# Substitutions in a nanobody against a Fusobacterium isochorismatase family protein

Our target is an isochorismatase family protein from Fusobacterium nucleatum subsp. polymorphum.

Target sequence: MQHFSRDEKGLLFKEEDREFQNGFEPLRNEIVFQKNVNSAFIGTGLEKYLKDNSIDTLFIVGVSLPHCVSTTVRMASNLGFDITLIEDATISFEITDYFTGEKLSPEDVHRYNISALNEEFCKVINTEAFLNNY

Starting nanobody, numbered sequentially along the chain: QVQLVESGGGLVQAEGSLRLSCLVSGDVLSNARWGWYRQAPGKQREFVARIFSSGRTQYADSVRGRFTISKDNSKKTLYLQMGSLQPEDTAVYYCRLNDLGIYWGQGTQVTVSS

In silico complex, binder last:
């Protein structure tokens, strides 16, 4: 699930079959889009909606960070949006290390994927910074 | 407190050039997002150009190839070099900073005459 906003207003994106994260429930002027692939932009009408409404600044949250969230952030950045990722409002899961066959902890998966996105594709902040400044 | 002051606007003939400057005062984080927007009469404000902390730049399709965004961290100044200007580029140009909050300058008028 991802958050998208126009300046000081919020726009929420809900993954099919998932609840909104705590503190990011839709406001009355927010719209929910449904997606079926890793990118929130493919098959959802989201890009058209954002451009038709002159929205270019997005705040993104959701699950999972390495997959749907990362794909959406990278695509939004390449489409010319100003992206801020709220890192502690995303979730990473344990995965299997390709090289060793051992489990990589959710914490390590998170740190690596946040670091790979930061500055190149988005600005990274936490929930506290978001709530205090936006 | 962050403040942004634009300068460098004015009247220019079509195909001419201008360089806009935006002086930023106050504390700015290294991961701040710096950009230029513009608003023509009767239209919504639109994105023009953005520069990332990595040095990566983005441009609106309408200005790509004609405008160049840059910044000088030591002078805390953002620039927009505008070339091959056309009457459609006439607008108030705004400096914008996304850095723990969104900050706007007062705007500087650019008028391109034919």
């Amino acid at each position: 699930m991802q958050h998208f906003s126009r300046d000081e207003k919020g726009l929420l994106f809900k993954e099919e079959d998932r609840e909104f994260q705590n503190g990011f429930e839709p406001l009355r002027n927010e719209i929910v889009f449904q997606k079926n692939v890793n990118s929130a932009f493919i098959g959802t009408g989201l890009e058209k909606y954002l451009k038709d409404n002159s929205i270019d600044t997005l705040f993104i949250v959701g699950v999972s960070l390495p997959h749907c969230v990362s794909t959406t952030v990278r695509m939004a950045s390449n489409l010319g949006f100003d992206i801020t990722l709220i890192e502690d409002a995303t979730i990473s899961f344990e995965i299997t290390d390709y090289f060793t066959g051992e489990k990589l902890s959710p914490e390590d998966v998170h740190r690596y994927n946040i670091s790979a996105l930061n500055e190149e594709f988005c600005k990274v902040i936490n929930t506290e910074a978001f709530l205090n400044n936006y | 407190q962050v403040q942004l002051v634009e300068s460098g606007g004015g009247l220019v003939q079509a195909e001419g050039s201008l360089r806009l400057s935006c002086l930023v005062s106050g504390d700015v984080l290294s991961n701040a997002r710096w950009g230029w927007y513009r608003q023509a009469p009767g239209k919504q404000r639109e994105f023009v150009a953005r520069i990332f902390s990595s040095g990566r730049t983005q441009y609106a399709d309408s200005v790509r190839g004609r405008f160049t965004i840059s910044k000088d961290n030591s002078k805390k100044t953002l620039y927009l070099q505008m070339g091959s200007l056309q009457p459609e580029d006439t607008a108030v140009y705004y400096c914008r900073l996304n850095d723990l909050g969104i900050y706007w300058g007062q705007g500087t008028q650019v008028t391109v005459s034919s």

Every structure and every effect on binding that we discuss is predicted by computer rather than measured.

1. The first candidate pairs N31Y in CDR1 with L100G in CDR3, and its predicted engagement with the target fades. In the starting design, binder Asn31 hydrogen-bonds to target Lys123, while binder Leu100 rests against target Asn133 and bonds through its backbone to target Tyr134. The variant cannot be placed reliably, so we cannot tell whether the bulky tyrosine or the missing leucine side chain is responsible. The starting design remains the running best.

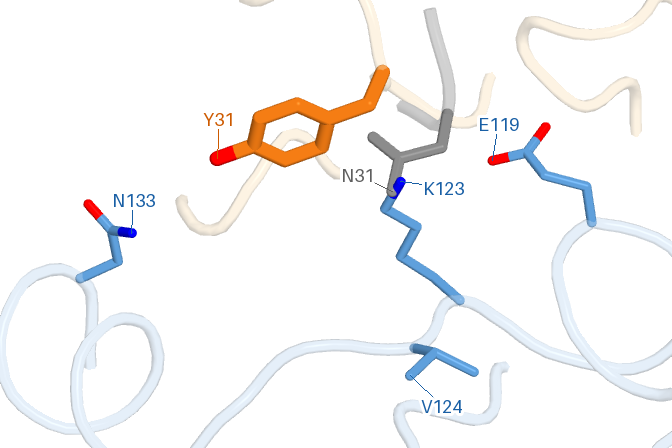
N31Y is shown with the old side chain in gray, the new one in orange, and target Glu119, Lys123, Val124 and Asn133 in blue. Each close-up shows one of several predicted models, with close polar atoms joined by dashes; the description keeps to bonds found in a majority of the models.

2. Next come N98T and I102M, both in CDR3, and the binder is now expected to bind far less readily. Its Asn98 hydrogen-bonds to target Asp82 and Tyr134, and its Ile102 leans on that same tyrosine. Threonine may lack the reach of the amide, but with two changes and no dependable structure, that is a guess. We keep neither.

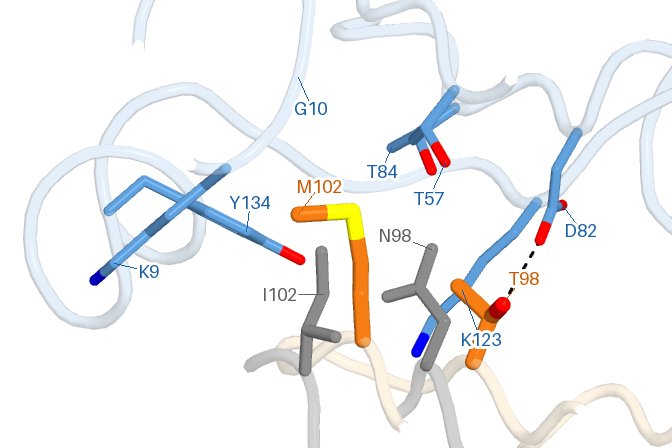
N98T and I102M appear with target residues including Thr57, Asp82 and Tyr134.

3. Owing to Q58N in CDR2 and L100Y in CDR3, the modelled complex strengthens. Binder Asn58 keeps glutamine's hydrogen bond to the backbone of target Ser77 but no longer touches Gly80. Where the leucine side chain meets only target Asn133, binder Tyr100 spreads across Lys123, Ile125, Ala129, Asn133 and Tyr134, a patch formed by a strand and the target's helical end. A broad ring plausibly covers this surface better, although the pose shifts too, and this pair alone cannot assign credit. Both substitutions enter the running best.

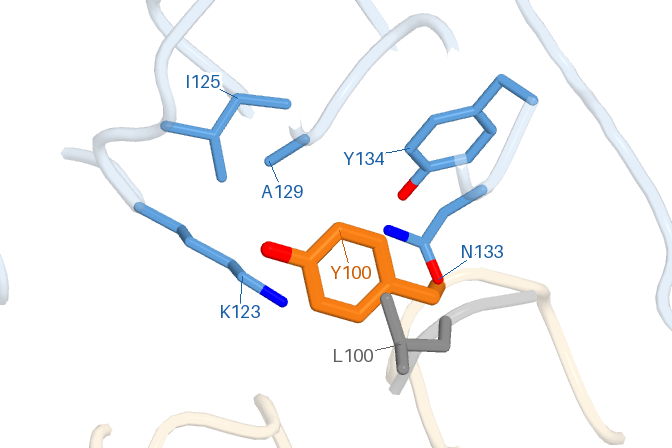
L100Y is shown by target Lys123, Ile125, Ala129, Asn133 and Tyr134, with the old binder laid onto the new pose.

4. For F52Q with S54E, both in CDR2, the computed verdict is roughly neutral for binding. Binder Phe52 lies against target Glu119, Phe121 and Cys122, whereas glutamine hydrogen-bonds to the target backbone at Ser77, Gly80 and Phe81. Binder Glu54 loses serine's bond to the backbone of target Glu119 and finds no lasting partner. As the pose moves, binder Arg33 gives up its salt bridge to target Asp82, but CDR1 gains hydrogen bonds to target Asn118 and Glu119. The trades seem to cancel, and the running best stands.

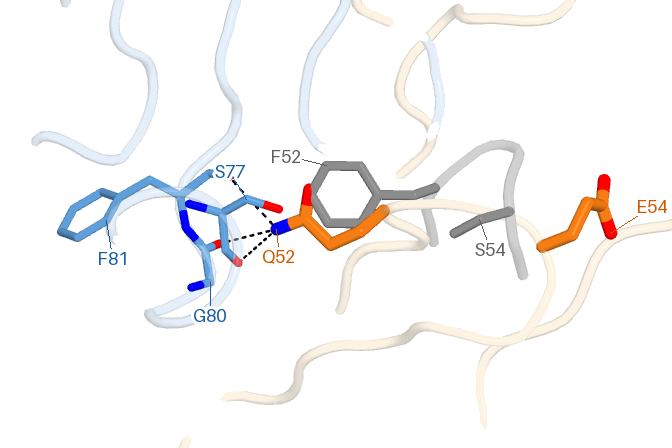
F52Q and S54E are shown with target Ser77, Gly80 and Phe81, the old binder overlaid on the new pose.

5. With F52K in place, the target is predicted to be engaged worse than by the running best. Lysine hydrogen-bonds to target Ser77 and the backbone of Glu120, but forms no salt bridge with the acidic loop there. The ring's contacts with target Phe121 and Cys122 vanish, and in the altered pose binder Arg33 loses its bond to target Thr84. The new polar contacts apparently fall short of repaying this, so Phe52 stays.

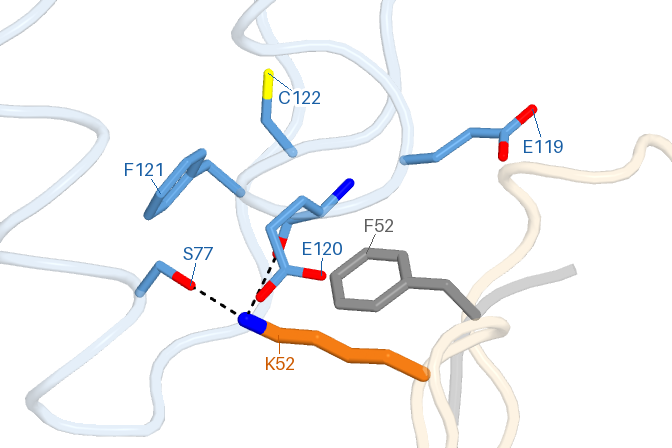
F52K is drawn with target Ser77, Glu119, Glu120, Phe121 and Cys122.

6. Here we assess R96K, at the base of CDR3, and its computed binding is weaker than that of the running best. Like arginine, lysine forms salt bridges with target Asp56 and Asp82 and a hydrogen bond with Thr57. What disappears as the binder resettles is the close fit of its residues 96 and 98 against target Asp82. This suggests that arginine's flat guanidinium group supplies shape as well as charge. We retain it.

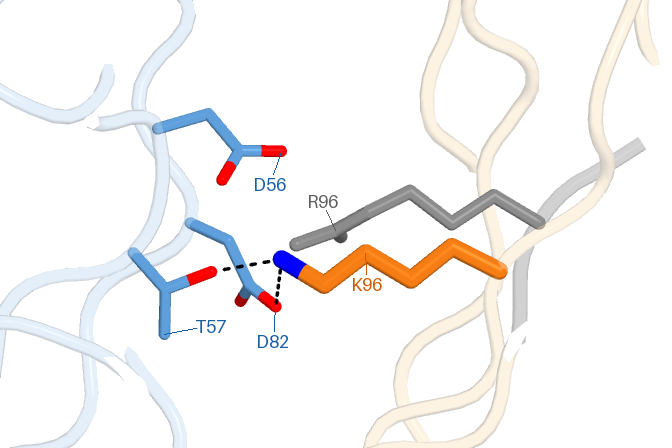
R96K appears beside target Asp56, Thr57 and Asp82.

7. The candidate carrying R96Q and I102V sees its predicted engagement fall sharply. Neutral glutamine cannot reproduce the salt bridges from binder Arg96 to target Asp56 and Asp82, while binder Ile102 only grazes target Thr57. Lost charge is the likelier explanation, but the substitutions are not separated and the variant's placement is uncertain. Both are dropped.

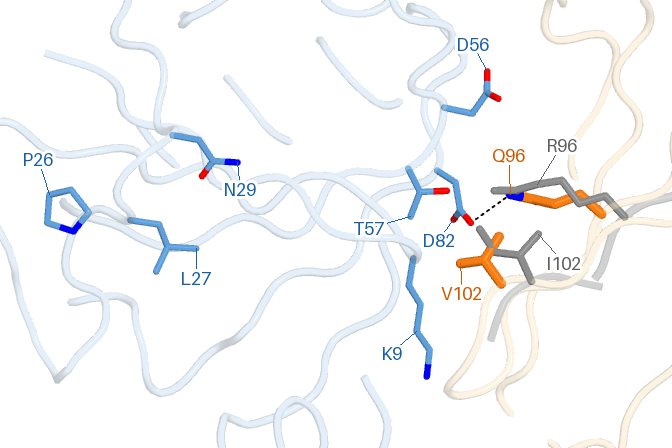
R96Q and I102V are shown with target residues including Asp56, Thr57 and Asp82.

8. Now take R56I in CDR2: the binder is expected to bind about as before. Its Arg56 lies along target Glu120 and forms a salt bridge with it. Isoleucine, in a shifted pose, keeps the contact without the charge. That salt bridge therefore seems to contribute little, as is common for ion pairs open to water. The running best is unchanged.

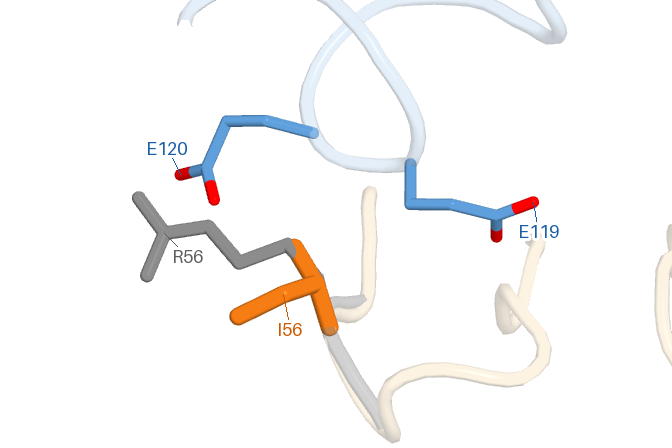
R56I is drawn next to target Glu119 and Glu120.

9. Owing to N98G, the modelled complex weakens greatly. Binder Asn98 sits against target Asp82, on a strand, and hydrogen-bonds to it. Glycine removes that side chain and may also loosen CDR3. Either could matter, though no trustworthy structure emerges to show which. We keep the asparagine.

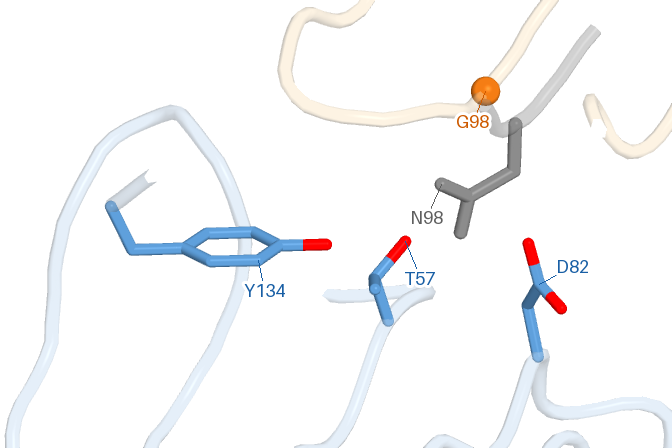
N98G appears with target Thr57, Asp82 and Tyr134.

10. The change is G101E in CDR3, and the predicted verdict is strongly destabilizing for binding. Binder Gly101 merely brushes target Tyr134, so its contacts do not explain the loss, and the variant has no reliable pose. Perhaps there is no room for a side chain, or the loop needs backbone angles that glycine adopts most easily. Glycine stays.

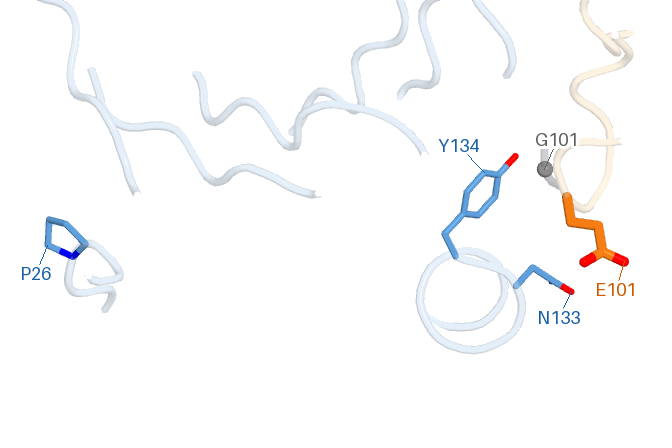
G101E is shown with target Pro26, Asn133 and Tyr134.

11. With Y100H in place, computed binding is far worse than for the running best. Binder Tyr100 covers the target patch around Ile125, Ala129 and Tyr134. Histidine is also aromatic, but it is smaller and more polar, and presumably covers those nonpolar groups less well. Its own contacts cannot be established, and we set it aside.

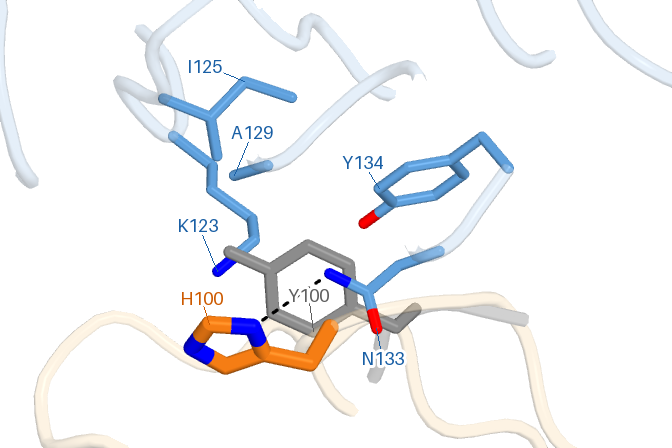
Y100H is drawn among target Lys123, Ile125, Ala129, Asn133 and Tyr134.

12. We turn to G101I, whose predicted binding is much weaker than that of the running best. Only a glancing contact with target Tyr134 is at stake, and again the variant finds no convincing placement. Since a hydrophobic side chain fares as badly as an acidic one, crowding or loop shape is a more plausible cause than charge. We keep Gly101.

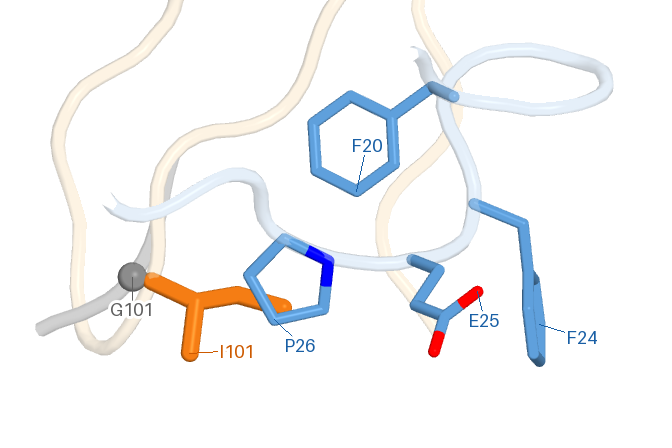
G101I is laid onto the earlier design's pose, with target Phe20, Phe24, Glu25 and Pro26.

13. The R56N candidate's modelled engagement with the target intensifies. In place of arginine's salt bridge, binder Asn56 hydrogen-bonds to target Glu120 and the backbone of Glu119. The pose adjusts, and binder Ser54 and Asn58 gain bonds to the same loop, while binder Tyr100 slips off target Lys123. Isoleucine brings no gain here, so removing arginine seems insufficient; the short amide probably helps by knitting CDR2 to the loop. This becomes the running best.

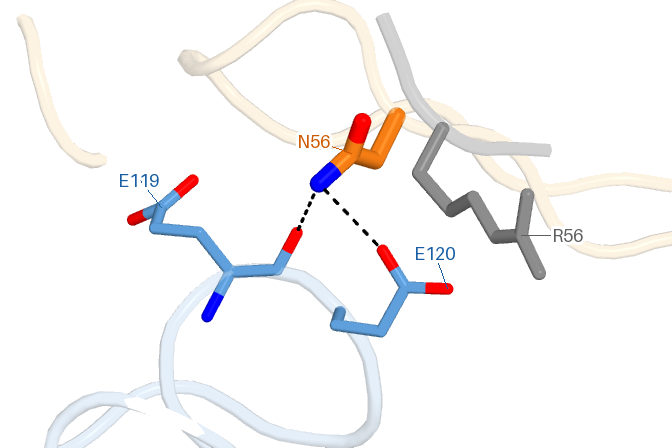
R56N appears beside target Glu119 and Glu120.

14. Given Y100N, the binder is expected to bind far less readily. Its Asn100 hydrogen-bonds to target Lys123 and Tyr134 and still touches Asn133 and Tyr134, but loses tyrosine's contacts with Ile125 and Ala129. Binder Asn58 also loses its bond to the backbone of target Glu120. Added hydrogen bonds appear to be a poor exchange for nonpolar coverage here, and Tyr100 stays.

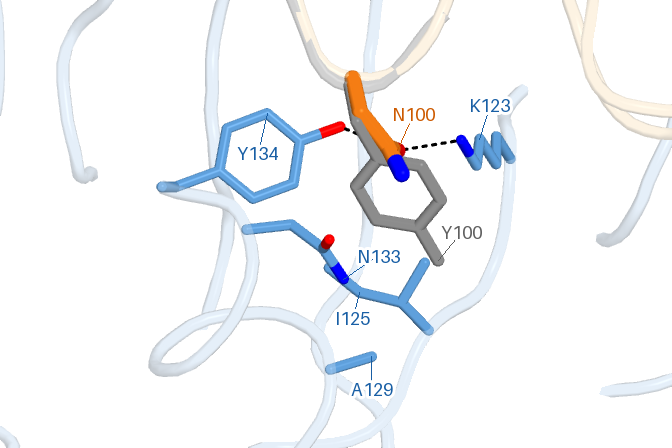
Y100N is shown with target Lys123, Ile125, Ala129, Asn133 and Tyr134.

15. Owing to R33E in CDR1, the predicted complex weakens. Binder Arg33 forms a salt bridge with target Asp82, hydrogen-bonds to Thr84 and lies against Lys123. Glutamate gives these up and sets a negative charge near Asp82. The pose changes, and binder Arg96 loses its salt bridge to target Asp56, though binder Arg45 gains one. Turning attraction into repulsion probably explains the decline, and we keep arginine.

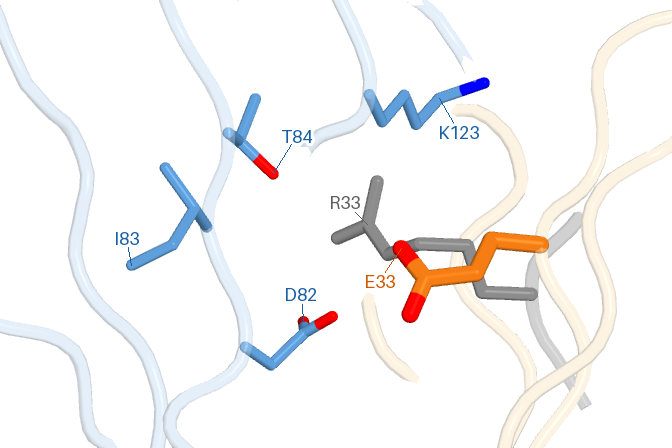
R33E is drawn with target Asp82, Ile83, Thr84 and Lys123.

16. For S53E in CDR2, the computed verdict is stabilizing for binding. Binder Ser53 hydrogen-bonds to target Glu119 through both backbone and side chain. Glutamate keeps only the backbone bond and brings like charges together, so the local contacts do not explain the gain. It may arise nearby, where target Lys123 picks up a bond from the backbone of binder Ser30 and a contact with binder Phe52. S53E joins the running best.

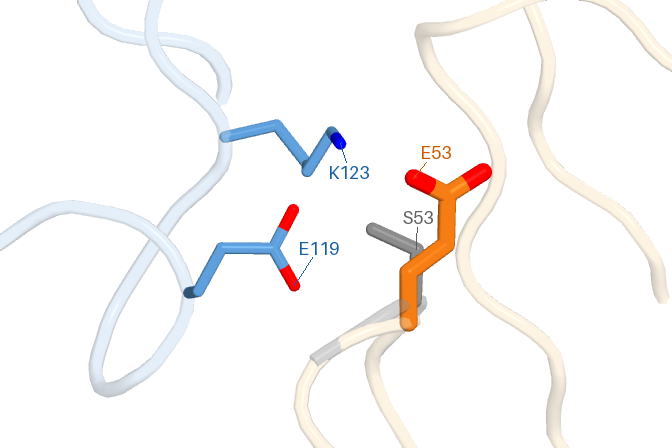
S53E appears with target Glu119 and Lys123.

17. With R33Y in place, the target is predicted to be engaged far worse than by the running best. Tyrosine lies against target Asp82, Ile83 and Lys123, but lacks arginine's salt bridge to Asp82 and its hydrogen bonds to Thr84 and the Ile83 backbone. Binder Ser30 and Phe52 also let go of target Lys123. Bulk apparently cannot replace a positive hydrogen-bond donor at this strand, so Arg33 remains.

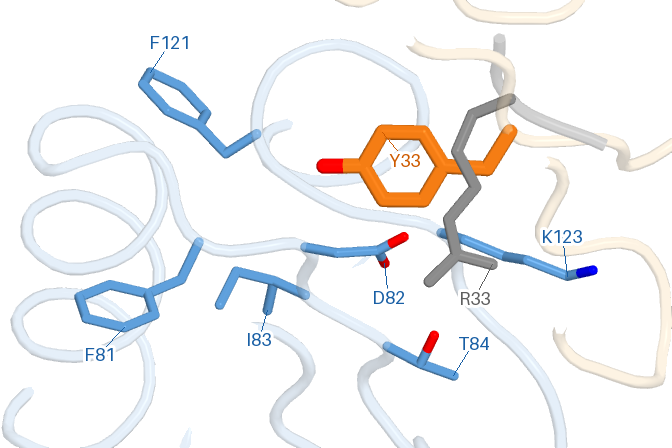
R33Y is shown with target residues including Asp82, Ile83, Thr84 and Lys123.

18. We assess Y100L, and its modelled binding is much weaker than that of the running best. Tyrosine reaches target Ile125, Asn133 and Tyr134, whereas leucine reaches only Asn133. Binder Asn98 and Gly101 regain hydrogen bonds to target Tyr134, but contacts with target Lys123 are lost. This reversal isolates position 100 and supports the idea that tyrosine drives the gain in the third candidate. We keep it.

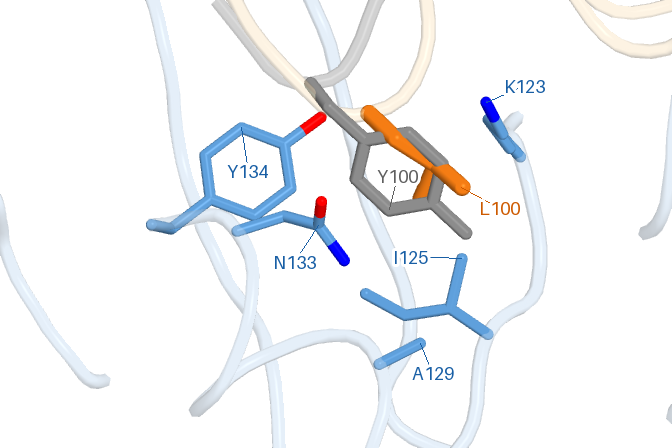
Y100L is drawn among target Lys123, Ile125, Ala129, Asn133 and Tyr134.

The overall best is candidate 16, carrying S53E, R56N, Q58N and L100Y. It is predicted to bind far better than the starting nanobody, and its interface is modelled with confidence.

Final sequence: QVQLVESGGGLVQAEGSLRLSCLVSGDVLSNARWGWYRQAPGKQREFVARIFESGNTNYADSVRGRFTISKDNSKKTLYLQMGSLQPEDTAVYYCRLNDYGIYWGQGTQVTVSS

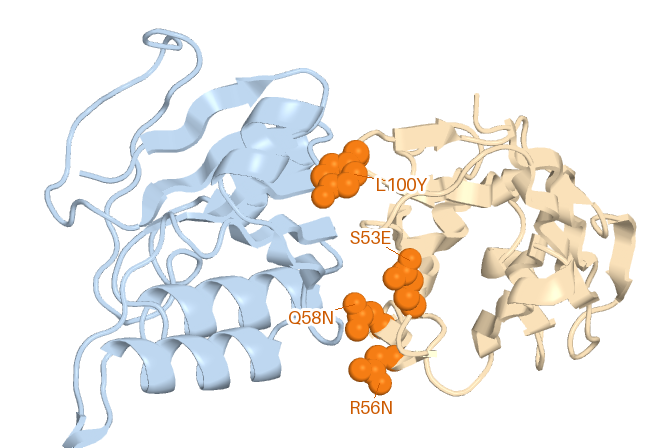
The whole final complex is shown with the target in pale blue, the binder in pale orange, and the side chains that differ from the start as orange spheres.

So what does this target want? Around its Asp56 and Asp82, the predictions favor positive, hydrogen-bonding side chains: arginine at binder positions 33 and 96, supported by Asn98. Over target Ile125, Asn133 and Tyr134, they favor a large aromatic ring at binder position 100, where tyrosine outdoes histidine, asparagine and leucine, with glycine beside it at 101.

Along the target loop bearing Glu119 and Glu120, they favor the binder's Phe52 together with short hydrogen-bonding side chains, most clearly Asn56. Binder Asn58 fits that pattern but is never tested alone, and Glu53 is favored for reasons that may be indirect.

The predictions argue against reversing or removing the positive charges facing target Asp82, trading binder Arg96 even for lysine, stripping the side chain from binder position 98, shrinking the one at 100 or adding one at 101. They also caution against designing by charge alone: beside the target's acidic loop, lysine at binder position 52 lowers predicted binding, while glutamate at 53 raises it.